# Mutating a minibinder against a Prevotella DUF4252 protein

A methionine on one of the target's helices offered both a greasy side chain to pack against and a backbone open to hydrogen bonding. It bordered a largely hydrophobic site on a DUF4252 domain-containing protein from an unclassified Prevotella. All structures and binding effects described here were computed, and none was measured.

Target sequence: MKRLILSMMILAICGALRAQDELFKKYENTKGVEIVYISKSLLSLMGTADIGDLKVNKAIKKIDRIQVLTCERPSLIQGIRDYALGVFKKDKYEQMMRTTDDDEVTYIYQKQRGKHNEFVILTTEKDELTIVNLLGTLTLKEIKEIAE

Starting minibinder, 74 residues: SARQLRNNLFNTMKANFIVFARRLLARLKDEGDIRTVESLLKAVQDATTKTPGRMTIPTEAWATAGEILEELDS

Predicted structure:
Amino acid sequence: MKRLILSMMILAICGALRAQDELFKKYENTKGVEIVYISKSLLSLMGTADIGDLKVNKAIKKIDRIQVLTCERPSLIQGIRDYALGVFKKDKYEQMMRTTDDDEVTYIYQKQRGKHNEFVILTTEKDELTIVNLLGTLTLKEIKEIAE
Amino acid sequence: SARQLRNNLFNTMKANFIVFARRLLARLKDEGDIRTVESLLKAVQDATTKTPGRMTIPTEAWATAGEILEELDS
Repeated sequence: MKRLILSMMILAICGALRAQDELFKKYENTKGVEIVYISKSLLSLMGTADIGDLKVNKAIKKIDRIQVLTCERPSLIQGIRDYALGVFKKDKYEQMMRTTDDDEVTYIYQKQRGKHNEFVILTTEKDELTIVNLLGTLTLKEIKEIAE
Repeated sequence: SARQLRNNLFNTMKANFIVFARRLLARLKDEGDIRTVESLLKAVQDATTKTPGRMTIPTEAWATAGEILEELDS
């Protein structure tokens, strides 16, 4: 019985490791771009330890999927940012927030997905682009709390 | 910033794995499984120090530890 449950979890992890979103699929094999996918099954497994930052651990329990893109290749940053912003507009994401601090610009987008919502946090810095996509039941307030 | 959010999430997940792996090691009897989990534990401990805020360990390694846990609970 327990081996069957683990096998189902492994299958879910393997399936969730593939990029499904247009943005992450475009860059998943691009040199200079690191993409990480974390499924609900893996998040649920790690939630049993419940160690470290209390606010972050509480938020993790509300997350169903994490996708992260990191790019430290300066020649690609503008192109990736422009493409990502275009995808968000095309797919009807709502821009919740845009902040600028020196040369750091952060965008927060949100889209309702039935009972869940999707947040995309995109930050450009001098020589780094980071995009975090979170699917779950988090609020904007909770995201801001764990980003600080 | 998305960078700080990434760092906080991944650092917390690595910390959770370290505790998970130690709990798993206390239960393991098979020498091959022990060596595997000890190797993963060391890799995550090193990554926590050398590459904070990044997930340098493949996500498949996390699933391997989970598979070993299921063998113990079966």

The binder's first helix lay across the site, from the target's acidic Glu104, Glu125 and Glu128 to its Met46 and Ile51. The third helix met target Val36, Leu42 and Met46. Each variant carried mutations in the binder and was compared with the baseline, the best design up to that point.

## 1. Positions 9 and 70

Mutating leucine 9 to glycine and glutamate 70 to lysine gave a probably far weaker binder, with no reliable docked structure. Leu9 had lightly contacted target Val56, Ile60, Ile66 and Leu134, while Glu70 was peripheral. Glycine may have left a cavity and loosened the helix, although the mutations were not tested separately.

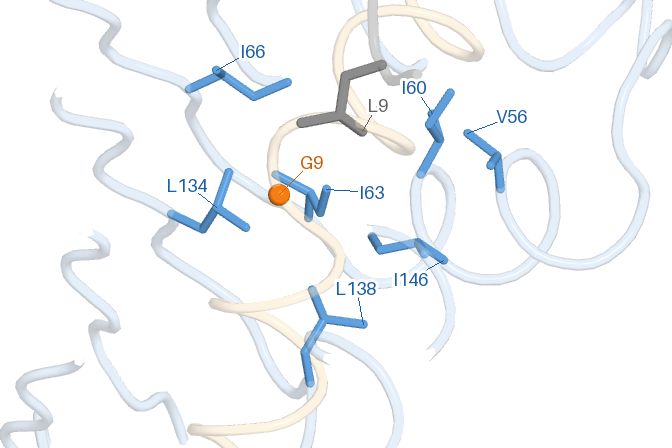
Leucine 9 to glycine, overlaid on the earlier pose near target Val56, Ile60 and Ile66, with the old side chain gray, the new one orange and target residues blue. The close-ups each come from a single predicted structure, whose polar contacts are dashed; only those that persist from model to model count as bonds in the text.

## 2. Position 59

The threonine 59 to valine variant showed improved predicted binding and became the baseline. Thr59 had rested on target Leu42, whereas Val59 met target Ile38. Exchanging a hydroxyl for a methyl plausibly suited this nonpolar patch.

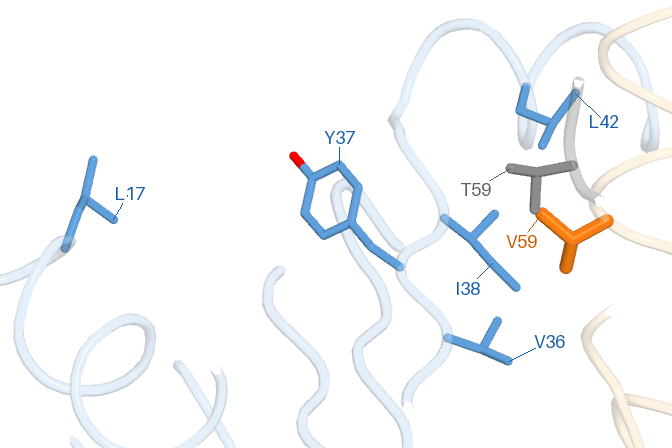
Threonine 59 to valine beside target Val36, Ile38 and Leu42.

## 3. Positions 22 and 31

Arginine 22 to lysine with glutamate 31 to proline was a large predicted improvement, and both were carried forward. Neither position touched the target steadily before or after, so direct contacts did not explain the gain. Elsewhere, binder Arg23 gained hydrogen bonds to the target backbone at Thr48 and Ala49.

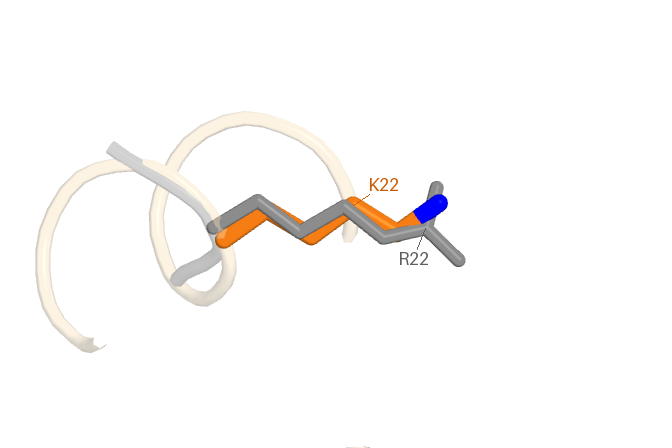
Arginine 22 to lysine, with no target residue near enough to draw.

## 4. Positions 16, 54, 58 and 59

This variant combined asparagine 16 to lysine, arginine 54 to phenylalanine, proline 58 to valine and valine 59 to threonine. It was probably a stronger binder and became the baseline.

Lys16 kept asparagine's hydrogen bond to target Asn57, added bonds to the backbone of Met46 and Ala49, and extended the packing to Met46 and Ile60. A long aliphatic chain with a polar tip seemed well suited there, but its contribution was not isolated. Phe54 gave up salt bridges to target Glu72 and Glu128, Val58 made no lasting contact, and the restored Thr59 touched only lightly.

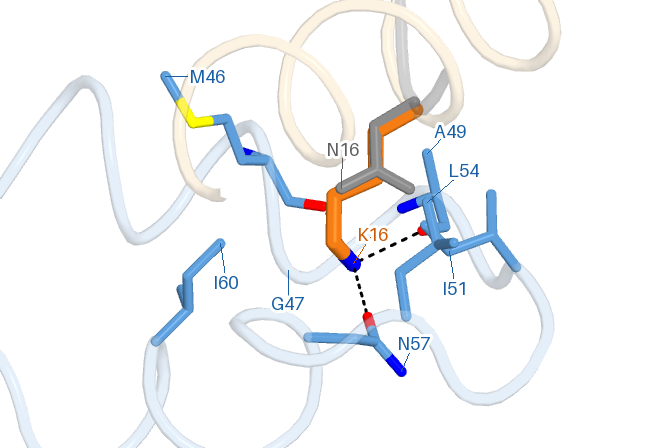
Asparagine 16 to lysine among target Met46, Ala49, Ile51, Asn57 and Ile60.

## 5. Positions 8, 13, 16 and 23

The variant with asparagine 8 to serine, methionine 13 to lysine, lysine 16 to phenylalanine and arginine 23 to leucine showed greatly reduced predicted binding and no dependable pose. Asn8, Lys16 and Arg23 had all hydrogen-bonded to target backbone, and Met13 had packed against target Ile38 and Met46. Lost bonds and a charge in a hydrophobic patch were both plausible causes.

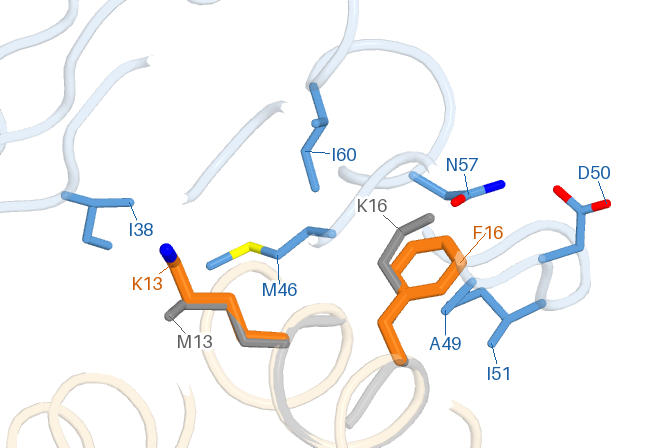
Lysine 16 to phenylalanine and methionine 13 to lysine, overlaid on the earlier pose near target Ile38, Met46 and Asn57.

## 6. Position 62

Tryptophan 62 to phenylalanine was a predicted setback. Both rings lay against target Leu42, Leu45 and Met46, so the contact partners alone did not explain it. The larger indole may have covered this helix face more completely.

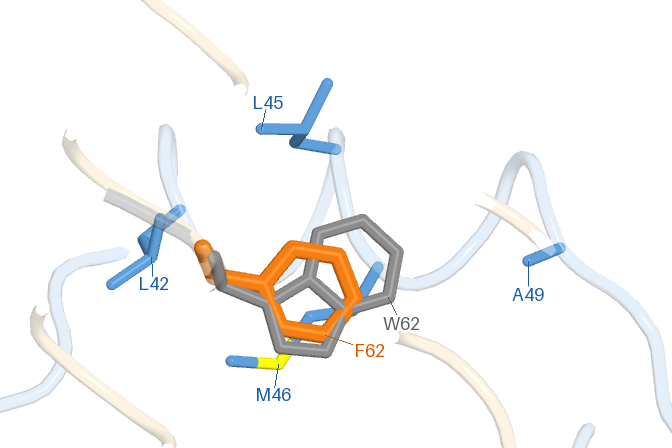
Tryptophan 62 to phenylalanine against target Leu42, Leu45 and Met46.

## 7. Positions 20 and 59

With phenylalanine 20 to tryptophan and threonine 59 to phenylalanine, the variant was probably weaker than the baseline. Trp20 kept the contact with target Leu45, and Phe59 pressed more firmly than threonine on target Val36, Ile38 and Leu42. However, binder Lys16 lost target Ile60, suggesting that added bulk disturbed the fit.

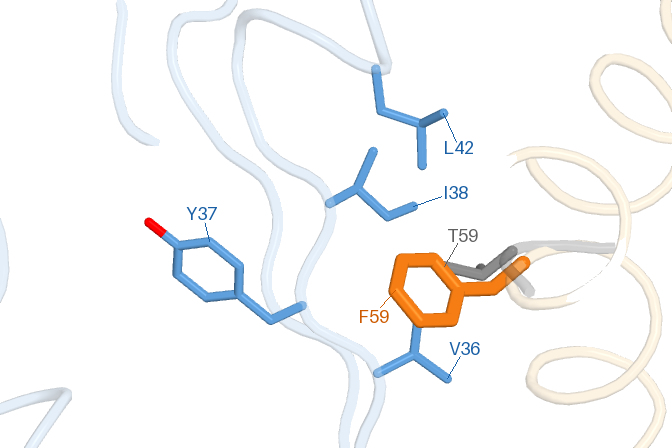
Threonine 59 to phenylalanine near target Val36, Ile38 and Leu42.

## 8. Position 62

The tryptophan 62 to glutamate variant showed reduced predicted binding. Glutamate reached target Leu42 and Met46 but lost Leu45. Like phenylalanine, it offered less nonpolar surface than tryptophan, and it also placed a charge against hydrophobic side chains.

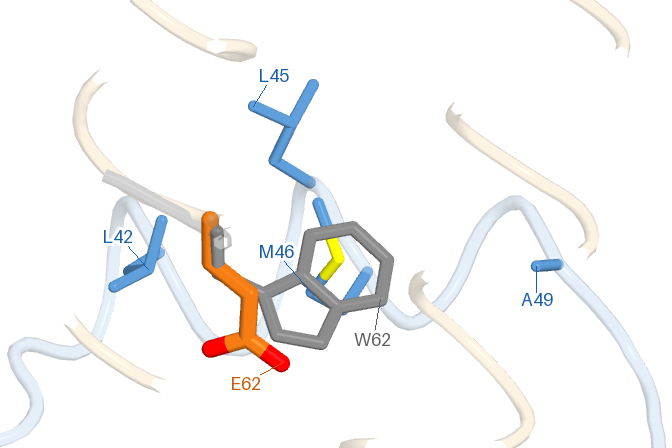
Tryptophan 62 to glutamate beside target Leu42, Leu45 and Met46.

## 9. Positions 1 and 62

Serine 1 to tyrosine with tryptophan 62 to valine was a large predicted setback. Ser1 had rested on target Thr123, whereas Tyr1 packed on Thr106 and bonded through its backbone to Glu104 and Thr123. Val62 lost target Leu45, consistent with a need for a large residue there. The tyrosine may also have contributed, since binder Arg3 lost its salt bridge to target Glu104.

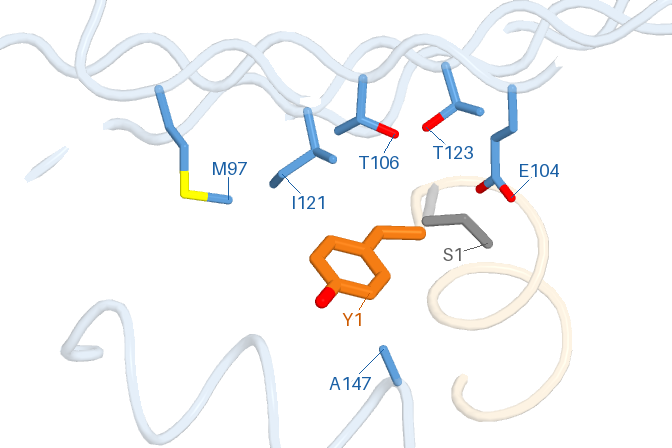
Serine 1 to tyrosine near target Glu104, Thr106 and Thr123.

## 10. Positions 15, 23, 59 and 63

Alanine 15 to leucine, arginine 23 to histidine, threonine 59 to glutamate and alanine 63 to leucine together gave a probably weaker binder. Leu15 only grazed target Ile51, where alanine had packed, and His23 lost the bond to the target's Thr48 backbone. Glu59 brought a charge against target Val36 and Ile38. These changes may have outweighed the closer contact of Leu63 with target Leu42.

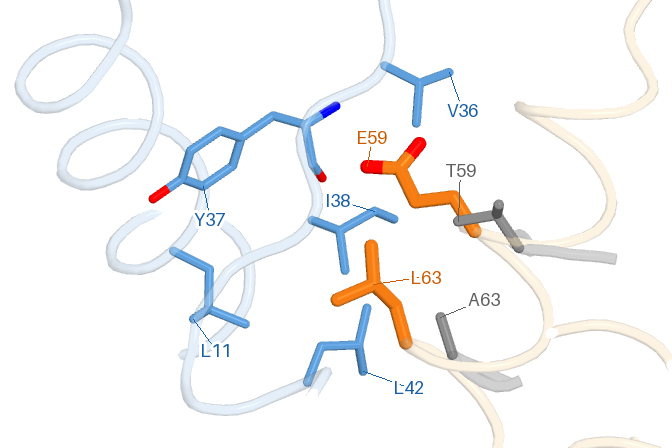
Threonine 59 to glutamate and alanine 63 to leucine near target Val36, Ile38 and Leu42.

## 11. Position 12

The threonine 12 to serine variant showed essentially unchanged predicted binding, and the baseline was retained. Threonine had packed against target Val56, while serine only brushed Val56 and Ile60. The methyl group apparently contributed little.

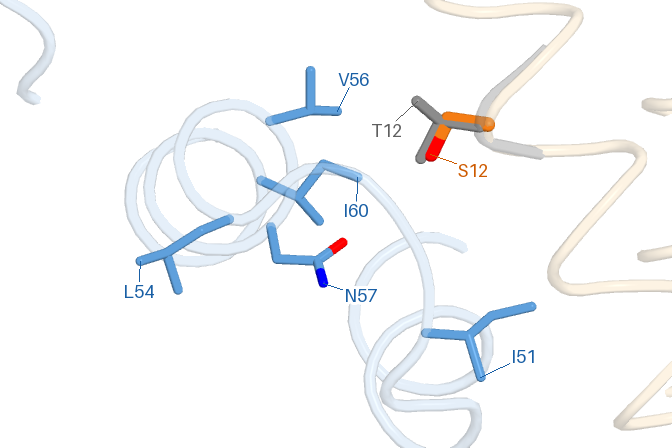
Threonine 12 to serine beside target Val56 and Ile60.

## 12. Positions 2 and 13

Alanine 2 to leucine with methionine 13 to leucine was a predicted setback. Ala2 had nestled against target Ile121, Leu122, Thr123 and Thr130, with a backbone hydrogen bond to Thr123. Leu2 lost that bond and shifted toward target Thr106 and Ile108, suggesting it was too large for alanine's niche. Leu13 kept target Met46 but lost Ile38.

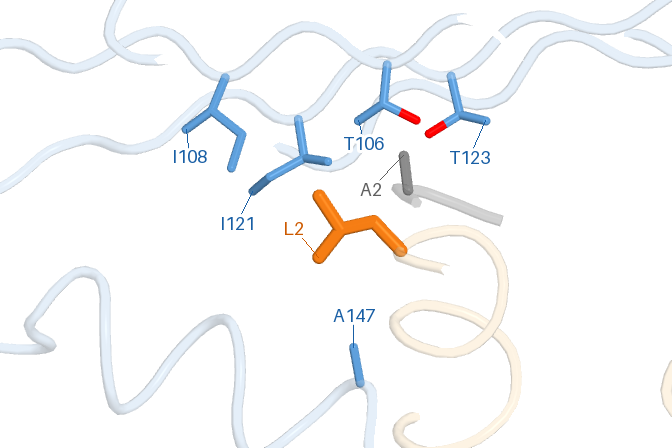
Alanine 2 to leucine near target Thr106, Ile108 and Ile121, with the old binder overlaid on the new pose.

## 13. Positions 2 and 5

The variant with alanine 2 to lysine and leucine 5 to phenylalanine was probably weaker than the baseline. Lys2 formed a salt bridge to target Asp101 but, like leucine, gave up the Thr123 bond. Phe5 kept leucine's hydrophobic partners and added target Leu134 and Ile143. Its own effect remained unresolved.

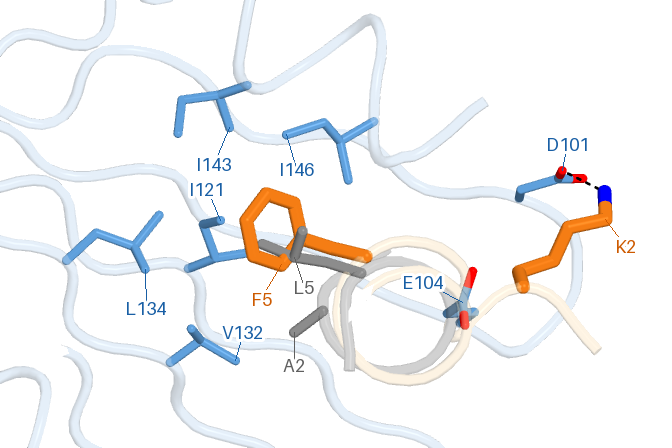
Leucine 5 to phenylalanine and alanine 2 to lysine among target Asp101, Ile121, Val132 and Ile146.

## 14. Positions 3, 8, 23 and 66

Arginine 3 to glutamate, asparagine 8 to isoleucine, arginine 23 to leucine and glycine 66 to lysine together reduced predicted binding. Glu3 replaced salt bridges to target Glu104 and Glu125 with likely repulsion. Ile8 packed on target Ile146 but lost the bonds to the Ile146 and Glu148 backbone, and Leu23 lost the Thr48 bond. Lys66 added contacts with target Ser41, Leu42 and Leu45.

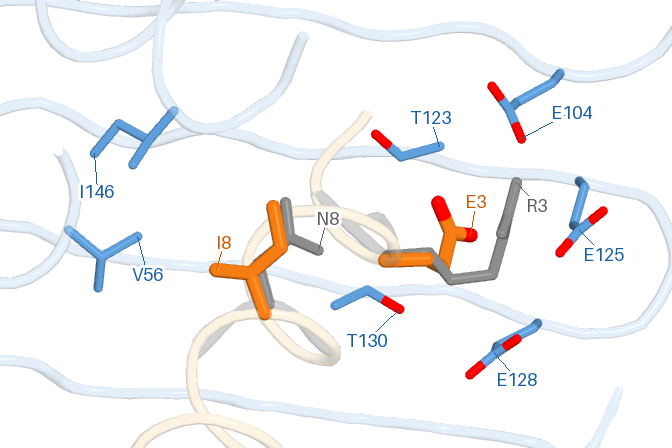
Arginine 3 to glutamate and asparagine 8 to isoleucine near target Glu104, Glu125, Glu128 and Ile146.

## 15. Positions 3 and 8

Arginine 3 to tryptophan with asparagine 8 to aspartate was a predicted setback. Trp3 spread over the acidic patch and hydrogen-bonded to target Glu128 and Thr130, but could form no salt bridges. Asp8 lost both bonds to the target backbone, probably because a carboxylate cannot donate to carbonyl oxygens.

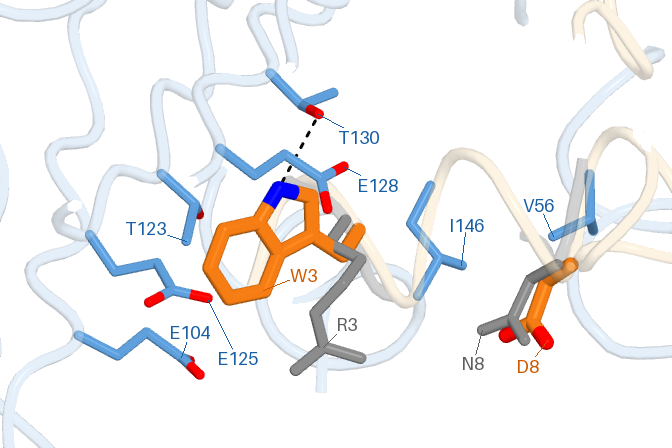
Arginine 3 to tryptophan and asparagine 8 to aspartate near target Glu125, Glu128, Thr130 and Ile146.

## 16. Positions 6, 12, 16 and 54

Arginine 6 to leucine, threonine 12 to serine, lysine 16 to tyrosine and phenylalanine 54 to methionine gave a probably far weaker binder. Leu6 kept its packing but lost hydrogen bonds to target Thr70 and Thr130 and the Glu128 salt bridge. Tyr16 still bonded to target Asn57, but no longer to the Met46 and Ala49 backbone. These losses were the likelier causes, since Ser12 alone had been neutral and position 54 stayed marginal.

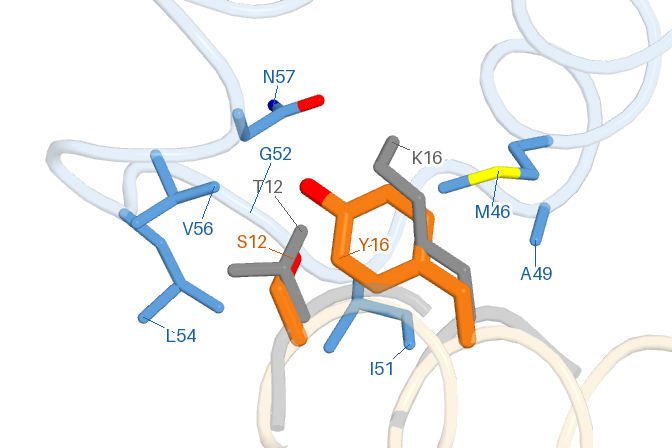
Lysine 16 to tyrosine and threonine 12 to serine near target Met46, Ala49, Val56 and Asn57.

## 17. Positions 3, 55, 56 and 66

The variant with arginine 3 to tyrosine, methionine 55 to tyrosine, threonine 56 to arginine and glycine 66 to leucine showed greatly reduced predicted binding. Tyr3 lay on the acidic patch without arginine's salt bridges. Tyr55 loosened the contact with target Val36, and Arg56 lost threonine's hydrogen bonds to target Glu34. New packing of Leu66 on target Leu42 and Leu45 apparently did not compensate.

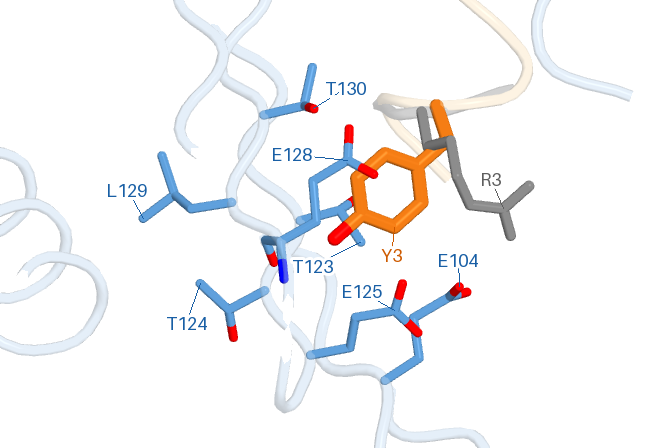
Arginine 3 to tyrosine among target Glu104, Glu125 and Glu128.

## The final design and the target's preferences

The best design was variant 4, predicted to bind far better than the start and modelled with a confident interface. It differed from the start by Lys16, Lys22, Pro31, Phe54 and Val58.

Final sequence: SARQLRNNLFNTMKAKFIVFAKRLLARLKDPGDIRTVESLLKAVQDATTKTPGFMTIVTEAWATAGEILEELDS

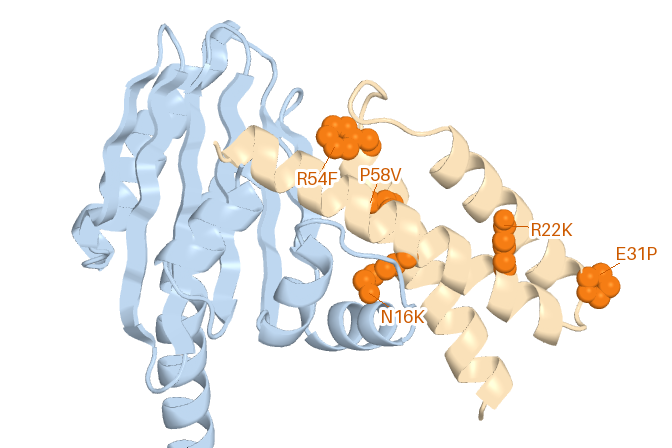
The final complex, with the target pale blue, the binder pale orange and side chains that differ from the start as orange spheres.

The predictions favored a first helix with nonpolar Leu5, Leu9 and Met13 against the target's hydrophobic surface, a small Ala2 beside target Thr123, and positive Arg3 and Arg6 facing the target's glutamates. They also favored hydrogen-bond donors at binder positions 8, 16 and 23, directed at target backbone. These preferences came mostly from combined mutations and were therefore tentative.

Single mutations gave firmer evidence. Binder position 62 favored tryptophan over target Leu42, Leu45 and Met46, position 12 tolerated serine, and position 59 favored valine over threonine, although the final design carried threonine. The models argued against bulk at position 2, aromatics at 16, charges on hydrophobic patches, and trading salt bridges or backbone hydrogen bonds for extra packing.